# Shaping a nanobody against an HNH nuclease domain-containing protein

How can one binder suit a surface that mixes oily side chains, polar and charged groups, and exposed backbone? That is the problem posed by this site on an HNH nuclease domain-containing protein from Corynebacterium, where helices, strands and loops meet.

Target sequence: MIIFKEIPGYSRYEVSNKGQVRRKEDGSLLEGGLSSQGYPKVKLTNEDGDRKDENVHVLEARAFYGVVPGGYVTHLNGNKTDNRLGNLRYVVSDPVQAQRAFQRALRERRPRAVRHGDGL

Starting nanobody (VHH): QVQLQESGGGLVQPGGSLRLSCTASESVFNAISLGWYRQISGKERELVARIRTSSGSTDYSDSVKGRFTITRDNTKNTVYLQMNSLKRGDTAVYYCNAALRFGFIPLEIWGQGTQVTVSS

Backbone model:
């Protein structure tokens, strides 16, 4: 029902298919309010130790769908706080390029449940 | 490269008519829906009309029902927006939109827009 995946670039954190963000070490949920544009946000520490504000829907799409160069994430129903995964979509300018980027990202991903991380 | 190409915008008097067209490239041929949005100056982009490619069912915003008609020509991969009884409040940039999917990943493509100006 609710699934968490590691956030690319933020290995200490996971995001759910419902827009929840948690720390991996203790499962604690993060809250960060809304951005000036009305998007739920969180402040995360990346692998270099930098703290950054991130929009939750972008992190969620990256974790579940993959990174799409040149694309951005929107909400299908127009409700910026409704971060159910099925309500998120990528806006792209070139669908063939987007398909290639998704396929490349899928080949490079290592799901936590299937791999123990000892392979790559 | 242009994936959705709009045409038919221009200057028209109140009460007049325009027909917009949007031709989708072959890479957008498998779109789930095609449609039109508009951005009135100073406002957010809003749905005008949408047609689902599988069923032919249509959605219209309340502000255009009875005045605008969306149709699709399957043989040319083109959608049309017939705009009748135009009002000054219909002045906007009109954007073509396509919704499509790579497996489970939902995508959107936008055209570059065409200006419609209703002025006496």
């Amino acid at each position: 029902m609710i699934i968490f995946k590691e956030i690319p670039g933020y290995s200490r954190y996971e995001v759910s298919n419902k827009g929840q963000v948690r720390r991996k070490e203790d499962g604690s949920l993060l809250e960060g309010g809304l951005s000036s544009q009305g998007y739920p946000k969180v402040k995360l520490t990346n692998e270099d130790g930098d703290r950054k504000d991130e929009n939750v829907h972008v992190l969620e799409a990256r974790a579940f769908y993959g990174v799409v160069p040149g694309g951005y994430v929107t909400h299908l129903n127009g409700n910026k706080t409704d971060n159910r995964l099925g309500n998120l979509r990528y806006v792209v300018s070139d669908p063939v390029q987007a398909q290639r980027a998704f396929q490349r990202a899928l080949r490079e991903r290592r799901p936590r449940a299937v791999r123990h991380g000892d392979g790559l | 490269q242009v994936q959705l190409q709009e045409s038919g915008g221009g200057l028209v008097q109140p009460g007049g008519s325009l027909r917009l067209s949007c031709t989708a490239s072959e890479s957008v041929f498998n779109a789930i829906s095609l449609g039109w949005y508009r951005q009135i100056s100073g406002k957010e982009r809003e749905l005008v009309a949408r047609i689902r490619t599988s069923s032919g069912s249509t959605d219209y915003s309340d502000s255009v029902k009875g005045r605008f008609t969306i149709t699709r020509d399957n043989t040319k991969n083109t959608v049309y927006l017939q705009m009748n009884s135009l009002k000054r409040g219909d002045t906007a940039v009109y954007y073509c939109n396509a919704a499509l999917r790579f497996g489970f990943i939902p995508l959107e493509i936008w055209g570059q827009g065409t200006q419609v100006t209703v002025s006496s």

Structures and outcomes alike are computational predictions, unconfirmed by experiment. Numbering runs sequentially along each chain and follows no antibody scheme. Every mutation is in the binder, and each variant is built from and compared with the baseline, the best design so far. The first baseline is the starting nanobody, which the calculation cannot place reliably on the target.

## Leu107Asn

Problem: What happens when Leu107, in the CDR3 loop, becomes a polar asparagine?

Solution: Leu107Asn is predicted to be deleterious, and the baseline stays. Neither design docks convincingly, so there are no dependable contacts to explain the difference.

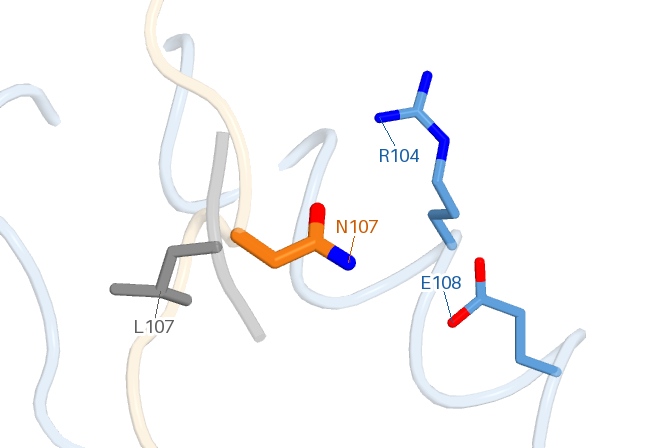
Leu107Asn near target Arg104 and Glu108, with the old binder laid onto the new pose; close-ups show the old side chain gray, the new one orange and target residues blue. Only one of the repeated predictions is pictured each time, with dashes for its possible hydrogen bonds; only those that persist from model to model count as bonds in the text.

## Leu107Val

Problem: How does a shorter hydrophobic side chain fare at the same position?

Solution: Leu107Val gives a large predicted gain and becomes the baseline. The binder now has a defined pose, with its Val107 against target Val92. Valine is compact and branches close to the backbone, which favors an extended chain and may help CDR3 lie along the target.

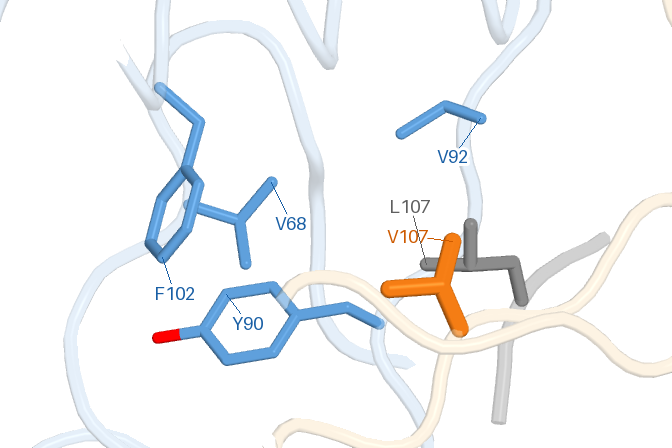
Leu107Val with target Val68, Tyr90, Val92 and Phe102.

## Leu100Val and Val107Asp

Problem: What follows from shortening Leu100 while putting a negative charge at 107, both in CDR3?

Solution: Leu100Val with Val107Asp is strongly disfavored by the calculation, and both are dropped. In the baseline, binder Leu100 grazes target Pro95 and binder Val107 rests on target Val92; the variant has no reliable placement. A carboxylate against valine is plausibly costly, but the two mutations cannot be separated.

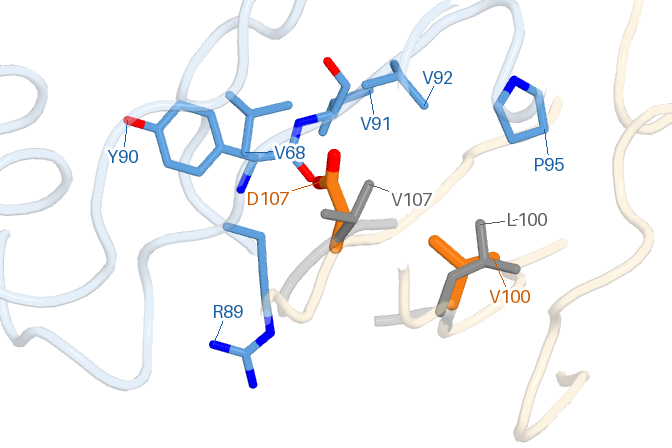
Val107Asp and Leu100Val laid onto the earlier pose, with target Val68, Tyr90, Val92 and Pro95.

## Phe102Asn

Problem: What does exchanging the CDR3 ring at 102 for a small amide do?

Solution: Predicted binding is greatly reduced by Phe102Asn, so phenylalanine stays. The binder's ring nestles among target Val68, Pro95, Ala98, Gln99 and the target's own Phe102. With asparagine the pose becomes uncertain, probably because a short polar group cannot fill this mostly nonpolar patch.

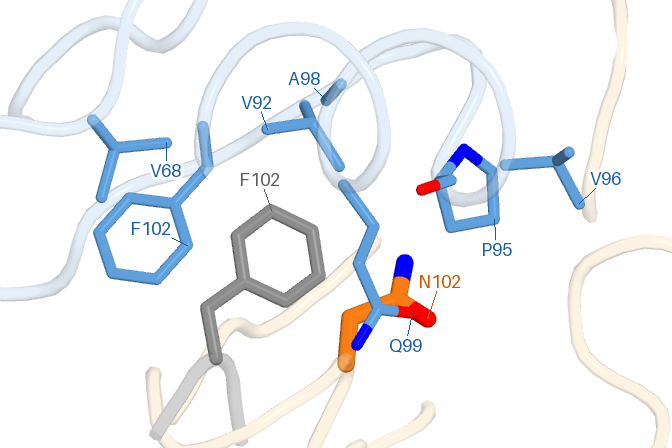
Phe102Asn laid onto the earlier pose, with target Val68, Pro95, Ala98, Gln99 and Phe102.

## Pro106Tyr

Problem: How does the binder respond to tyrosine in place of CDR3's proline?

Solution: Pro106Tyr brings a large predicted loss and is discarded. Binder Pro106 lies against target Tyr65 and Arg89, whereas the variant finds no convincing position. Proline restricts the backbone, so its replacement may cost the loop its shape as well as its fit.

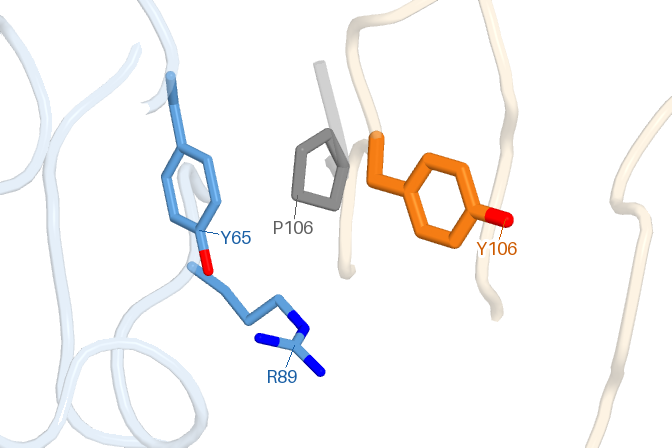
Pro106Tyr laid onto the earlier pose, with target Tyr65 and Arg89.

## Gly103Pro

Problem: What happens when a flexible CDR3 glycine becomes a rigid proline?

Solution: Gly103Pro is far inferior by the score, and the baseline holds. Glycine only brushes target Phe102, and proline makes no consistent contact. Elsewhere, binder Phe102 loses target Val68 and Phe102, and binder Tyr37 loses target Leu76. Glycine likely permits a bend that positions its aromatic neighbor.

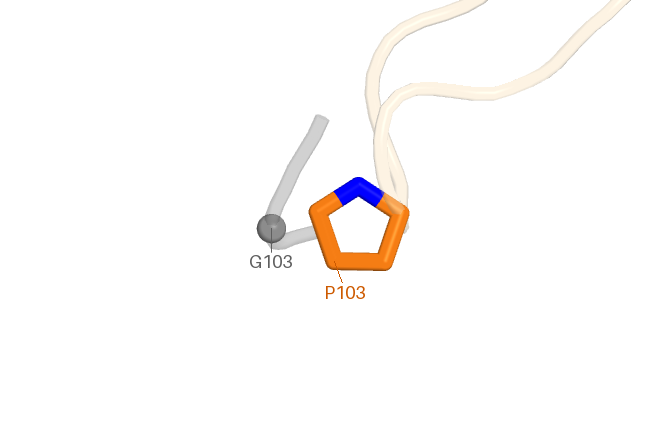
Gly103Pro, with no target residue close enough to draw.

## Ala99Ser

Problem: What does adding a hydroxyl to Ala99 in CDR3 do?

Solution: Ala99Ser is predicted to be beneficial and joins the baseline. Neither residue touches the target consistently, but binder Val28 in CDR1 now meets target Pro95. The effect may be indirect, through loop arrangement; the contacts do not show how.

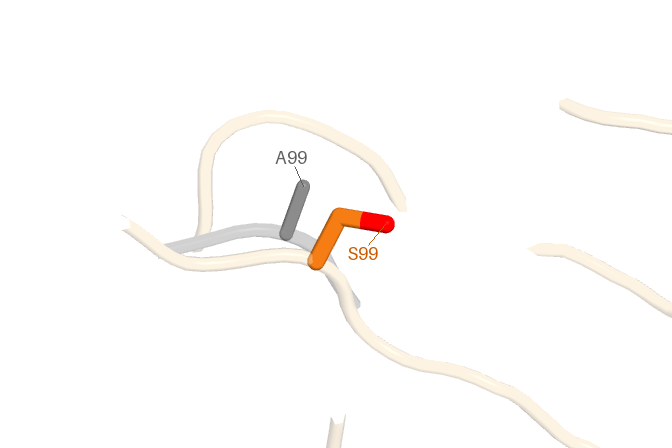
Ala99Ser, with no target residue close enough to draw.

## Glu108Leu

Problem: How does swapping the acidic Glu108 of CDR3 for leucine play out?

Solution: Predicted binding is essentially unchanged by Glu108Leu, and it is not adopted. Glutamate forms a salt bridge with target Arg89. Leucine gives that up but still leans on Arg89 and keeps the backbone hydrogen bonds to target Tyr90 and Val92, while binder Val28 loses target Pro95. The charge pair appears dispensable.

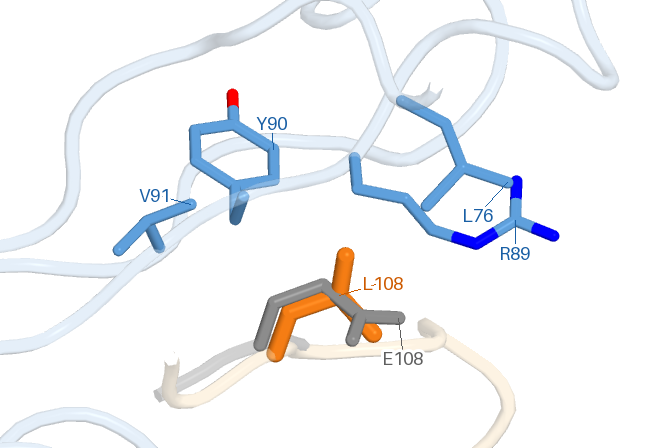
Glu108Leu with target Leu76, Arg89, Tyr90 and Val91.

## Leu100Phe

Problem: What is the effect of an aromatic ring at CDR3 position 100?

Solution: The calculation favors Leu100Phe, which is carried forward. Where leucine only skims target Pro95, phenylalanine sits properly against it. Flat aromatic faces pair well with proline rings, a likely source of the gain.

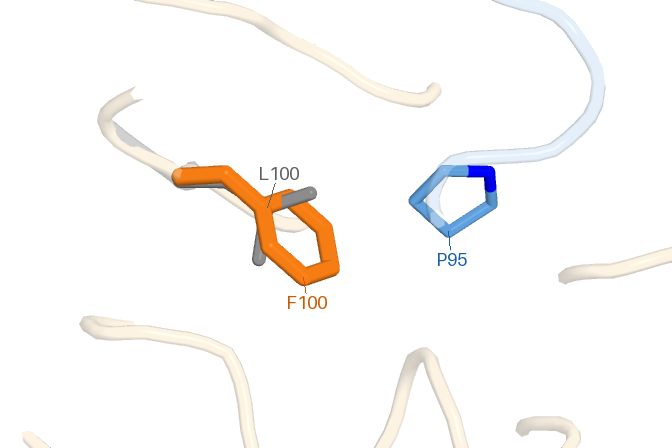
Leu100Phe with target Pro95.

## Pro106Val

Problem: How does valine, much closer to proline in size than tyrosine is, fare at 106?

Solution: Pro106Val is predicted to be deleterious, so proline remains. The binder adopts a different pose. Valine retains proline's backbone hydrogen bond with target Tyr90, adds one with Val92 and touches Val91, but leaves Tyr65 and Arg89. Together with the tyrosine variant, this suggests that proline helps set how the loop meets the target.

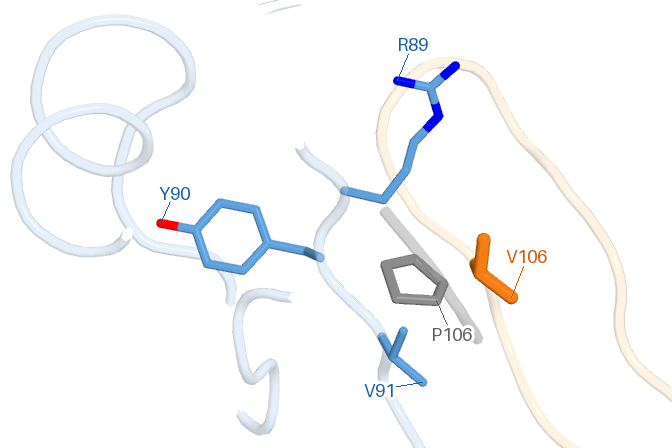
Pro106Val with target Arg89, Tyr90 and Val91, the old binder laid onto the new pose.

## Glu108Tyr

Problem: What happens with a large aromatic side chain at 108?

Solution: A predicted loss follows from Glu108Tyr, and it is set aside. Tyrosine keeps the backbone bonds and the contact with target Arg89, loses the salt bridge and reaches target Leu76. Meanwhile, binder framework residue Arg45 loses its hydrogen bond to the Leu76 backbone. Since leucine is neutral without the salt bridge, the ring's bulk is the likelier cause.

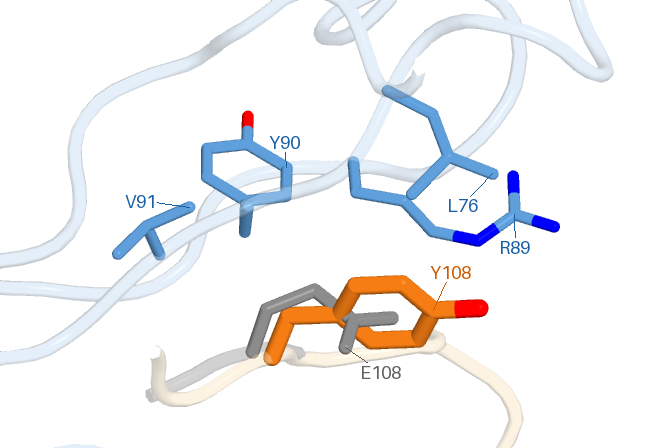
Glu108Tyr with target Leu76, Arg89, Tyr90 and Val91.

## Val28Ile and Glu108Asn

Problem: What results from enlarging Val28 in CDR1 while placing a neutral amide at 108?

Solution: Val28Ile with Glu108Asn is superior by the score, and both enter the baseline. Valine rests on target Pro95, whereas isoleucine only grazes Pro95 and Val96. Asparagine stays against target Arg89 and keeps the backbone bond to Tyr90, but loses the salt bridge and the bond to Val92.

Binder Trp110 leaves target Val91, but the binder's N-terminus engages: Gln1 touches target Ser93, and Val2 forms a backbone hydrogen bond with Ser93 and contacts Asp94. These additions may explain the gain, which cannot be credited to either mutation alone.

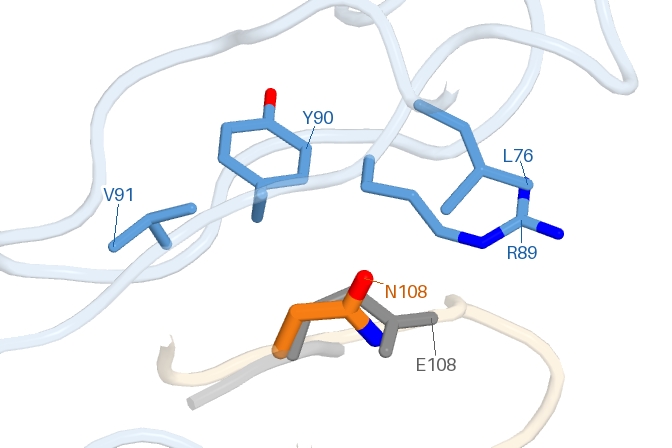
Glu108Asn with target Leu76, Arg89, Tyr90 and Val91.

## Ile105Leu

Problem: What does replacing Ile105 in CDR3 with its isomer do?

Solution: Ile105Leu is predicted to be strongly deleterious and is not kept. Isoleucine fits among target Tyr65, Val68, Tyr90 and Phe102; with leucine, no reliable pose remains. The two have the same size and similar hydrophobicity, so the position of the branch apparently matters in this aromatic-rich cluster.

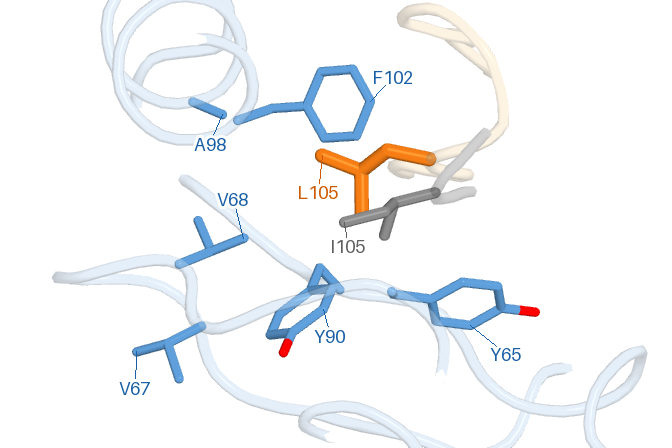
Ile105Leu with target Tyr65, Val67, Val68, Tyr90, Ala98 and Phe102.

## Ile28Val and Phe100Val

Problem: How does the binder fare with valine at both 28 and 100?

Solution: Ile28Val with Phe100Val sharply reduces predicted binding, leaving the baseline in place. Binder Val100 no longer holds target Pro95, and Val28 only brushes it. The contacts of binder Gln1 and Val2 with target Ser93 and Asp94 vanish.

In exchange, binder Gln3 meets target Pro95, Asn108 bonds to the target Val92 backbone, and Trp110 regains target Val91. Losing the ring is a plausible cause, given the earlier gain from Leu100Phe, but this pair does not isolate it.

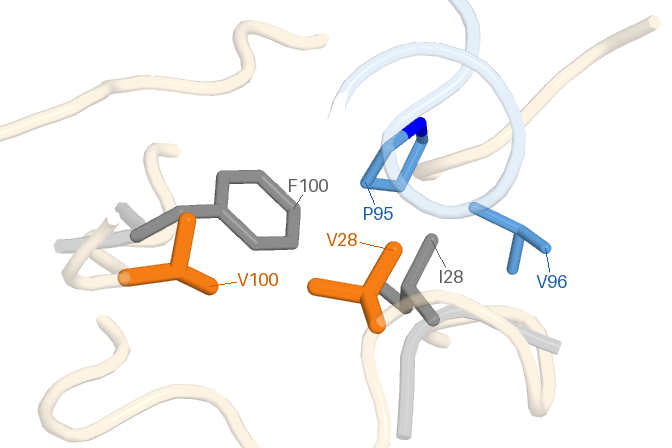
Ile28Val and Phe100Val with target Pro95 and Val96.

## Phe102Tyr

Problem: What does adding a hydroxyl to the binder's ring at 102 do?

Solution: Phe102Tyr is disfavored by the calculation, and phenylalanine is retained. Tyrosine still contacts target Val68, Ala98, Gln99 and Phe102, but trades packing against Pro95 for a hydrogen bond to its backbone. Binder Asn30 gains packing against target Gln99, while the backbone of binder Arg101 loses its hydrogen bond to that residue. The new bond may not repay the cost of bringing a hydroxyl into nonpolar surroundings.

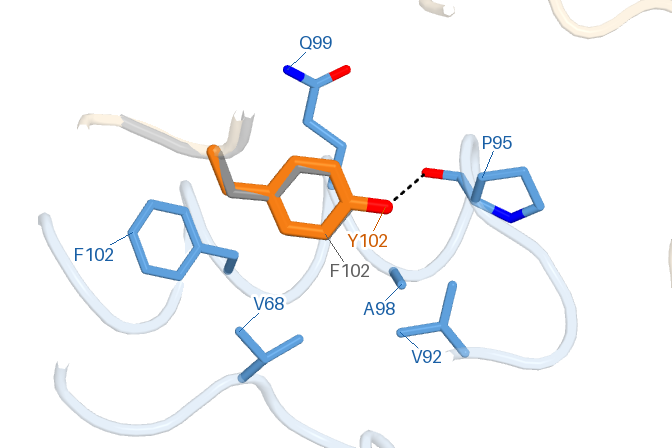
Phe102Tyr with target Val68, Pro95, Ala98, Gln99 and Phe102.

## Asn30Leu and Phe102Glu

Problem: What happens when CDR1 position 30 turns hydrophobic and CDR3 position 102 turns acidic?

Solution: Asn30Leu with Phe102Glu produces a large predicted loss, and neither is retained. The pose is no longer dependable. In the baseline, binder Asn30 touches target Val96 and hydrogen bonds to Gln99 and the Pro95 backbone, bonds that a leucine side chain cannot make. Glutamate would put a charge in the nonpolar patch that phenylalanine fills. Either change could be responsible.

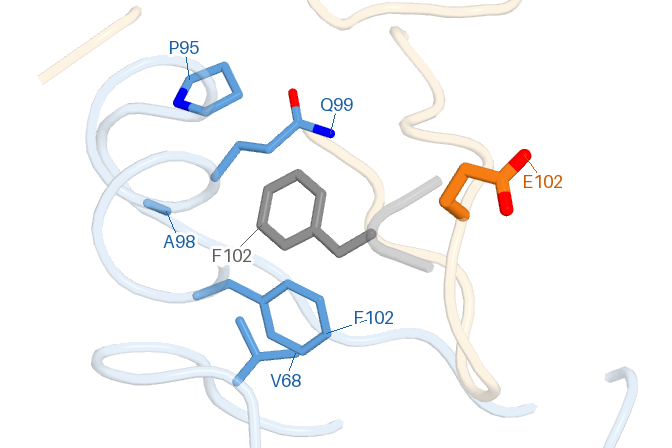
Phe102Glu laid onto the earlier pose, with target Val68, Pro95, Ala98, Gln99 and Phe102.

## Val107Leu

Problem: How does the original leucine at 107 perform in the present baseline?

Solution: Val107Leu is far inferior by the score, so valine stays. Both residues contact target Tyr90 and Val92, but with leucine, binder Val2 loses target Asp94, and binder Asn30 loses target Val96 and its bond to the Pro95 backbone. The longer side chain may shift the binder enough to loosen these other contacts.

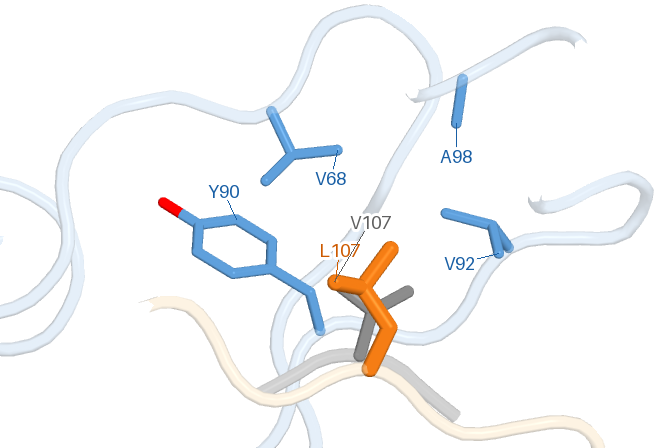
Val107Leu with target Val68, Tyr90, Val92 and Ala98.

## The overall best design

The best design carries Val28Ile, Ala99Ser, Leu100Phe, Leu107Val and Glu108Asn. It is far superior to the start by the score, and its interface is predicted with confidence.

Final sequence: QVQLQESGGGLVQPGGSLRLSCTASESIFNAISLGWYRQISGKERELVARIRTSSGSTDYSDSVKGRFTITRDNTKNTVYLQMNSLKRGDTAVYYCNASFRFGFIPVNIWGQGTQVTVSS

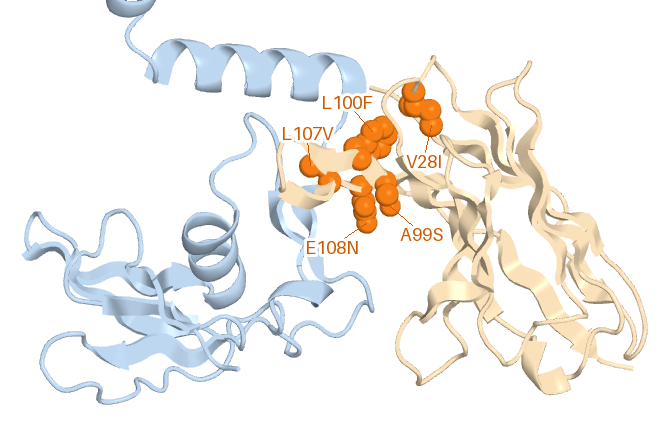
The whole final complex, with the target pale blue, the binder pale orange and side chains that differ from the start as orange spheres.

## What this target wants from a binder

The predictions favor a precisely shaped, hydrophobic CDR3. At binder position 102 they prefer phenylalanine, for the patch around target Val68, Ala98 and Phe102. They prefer isoleucine at 105 among the target's aromatics, compact valine at 107 against target Tyr90 and Val92, and an aromatic ring at 100 on target Pro95. Gly103 and Pro106 appear to shape the loop, and serine is favored over alanine at 99.

Polar contacts complete the modelled interface. The backbones of binder Pro106 and Asn108 bond to target Tyr90, and position 108 needs no negative charge. Binder Asn30 and the N-terminus engage the target from Ser93 to Gln99, while framework Tyr37, Glu44, Arg45 and Trp110 meet the loop around target Leu76 and Asn77.

The calculation disfavors polar replacements at 102 and 107, tyrosine at 108, proline at 103, and tyrosine or valine at 106. Even leucine in place of Ile105 or Val107 brings a large predicted loss, so side-chain shape deserves as much attention here as hydrophobicity.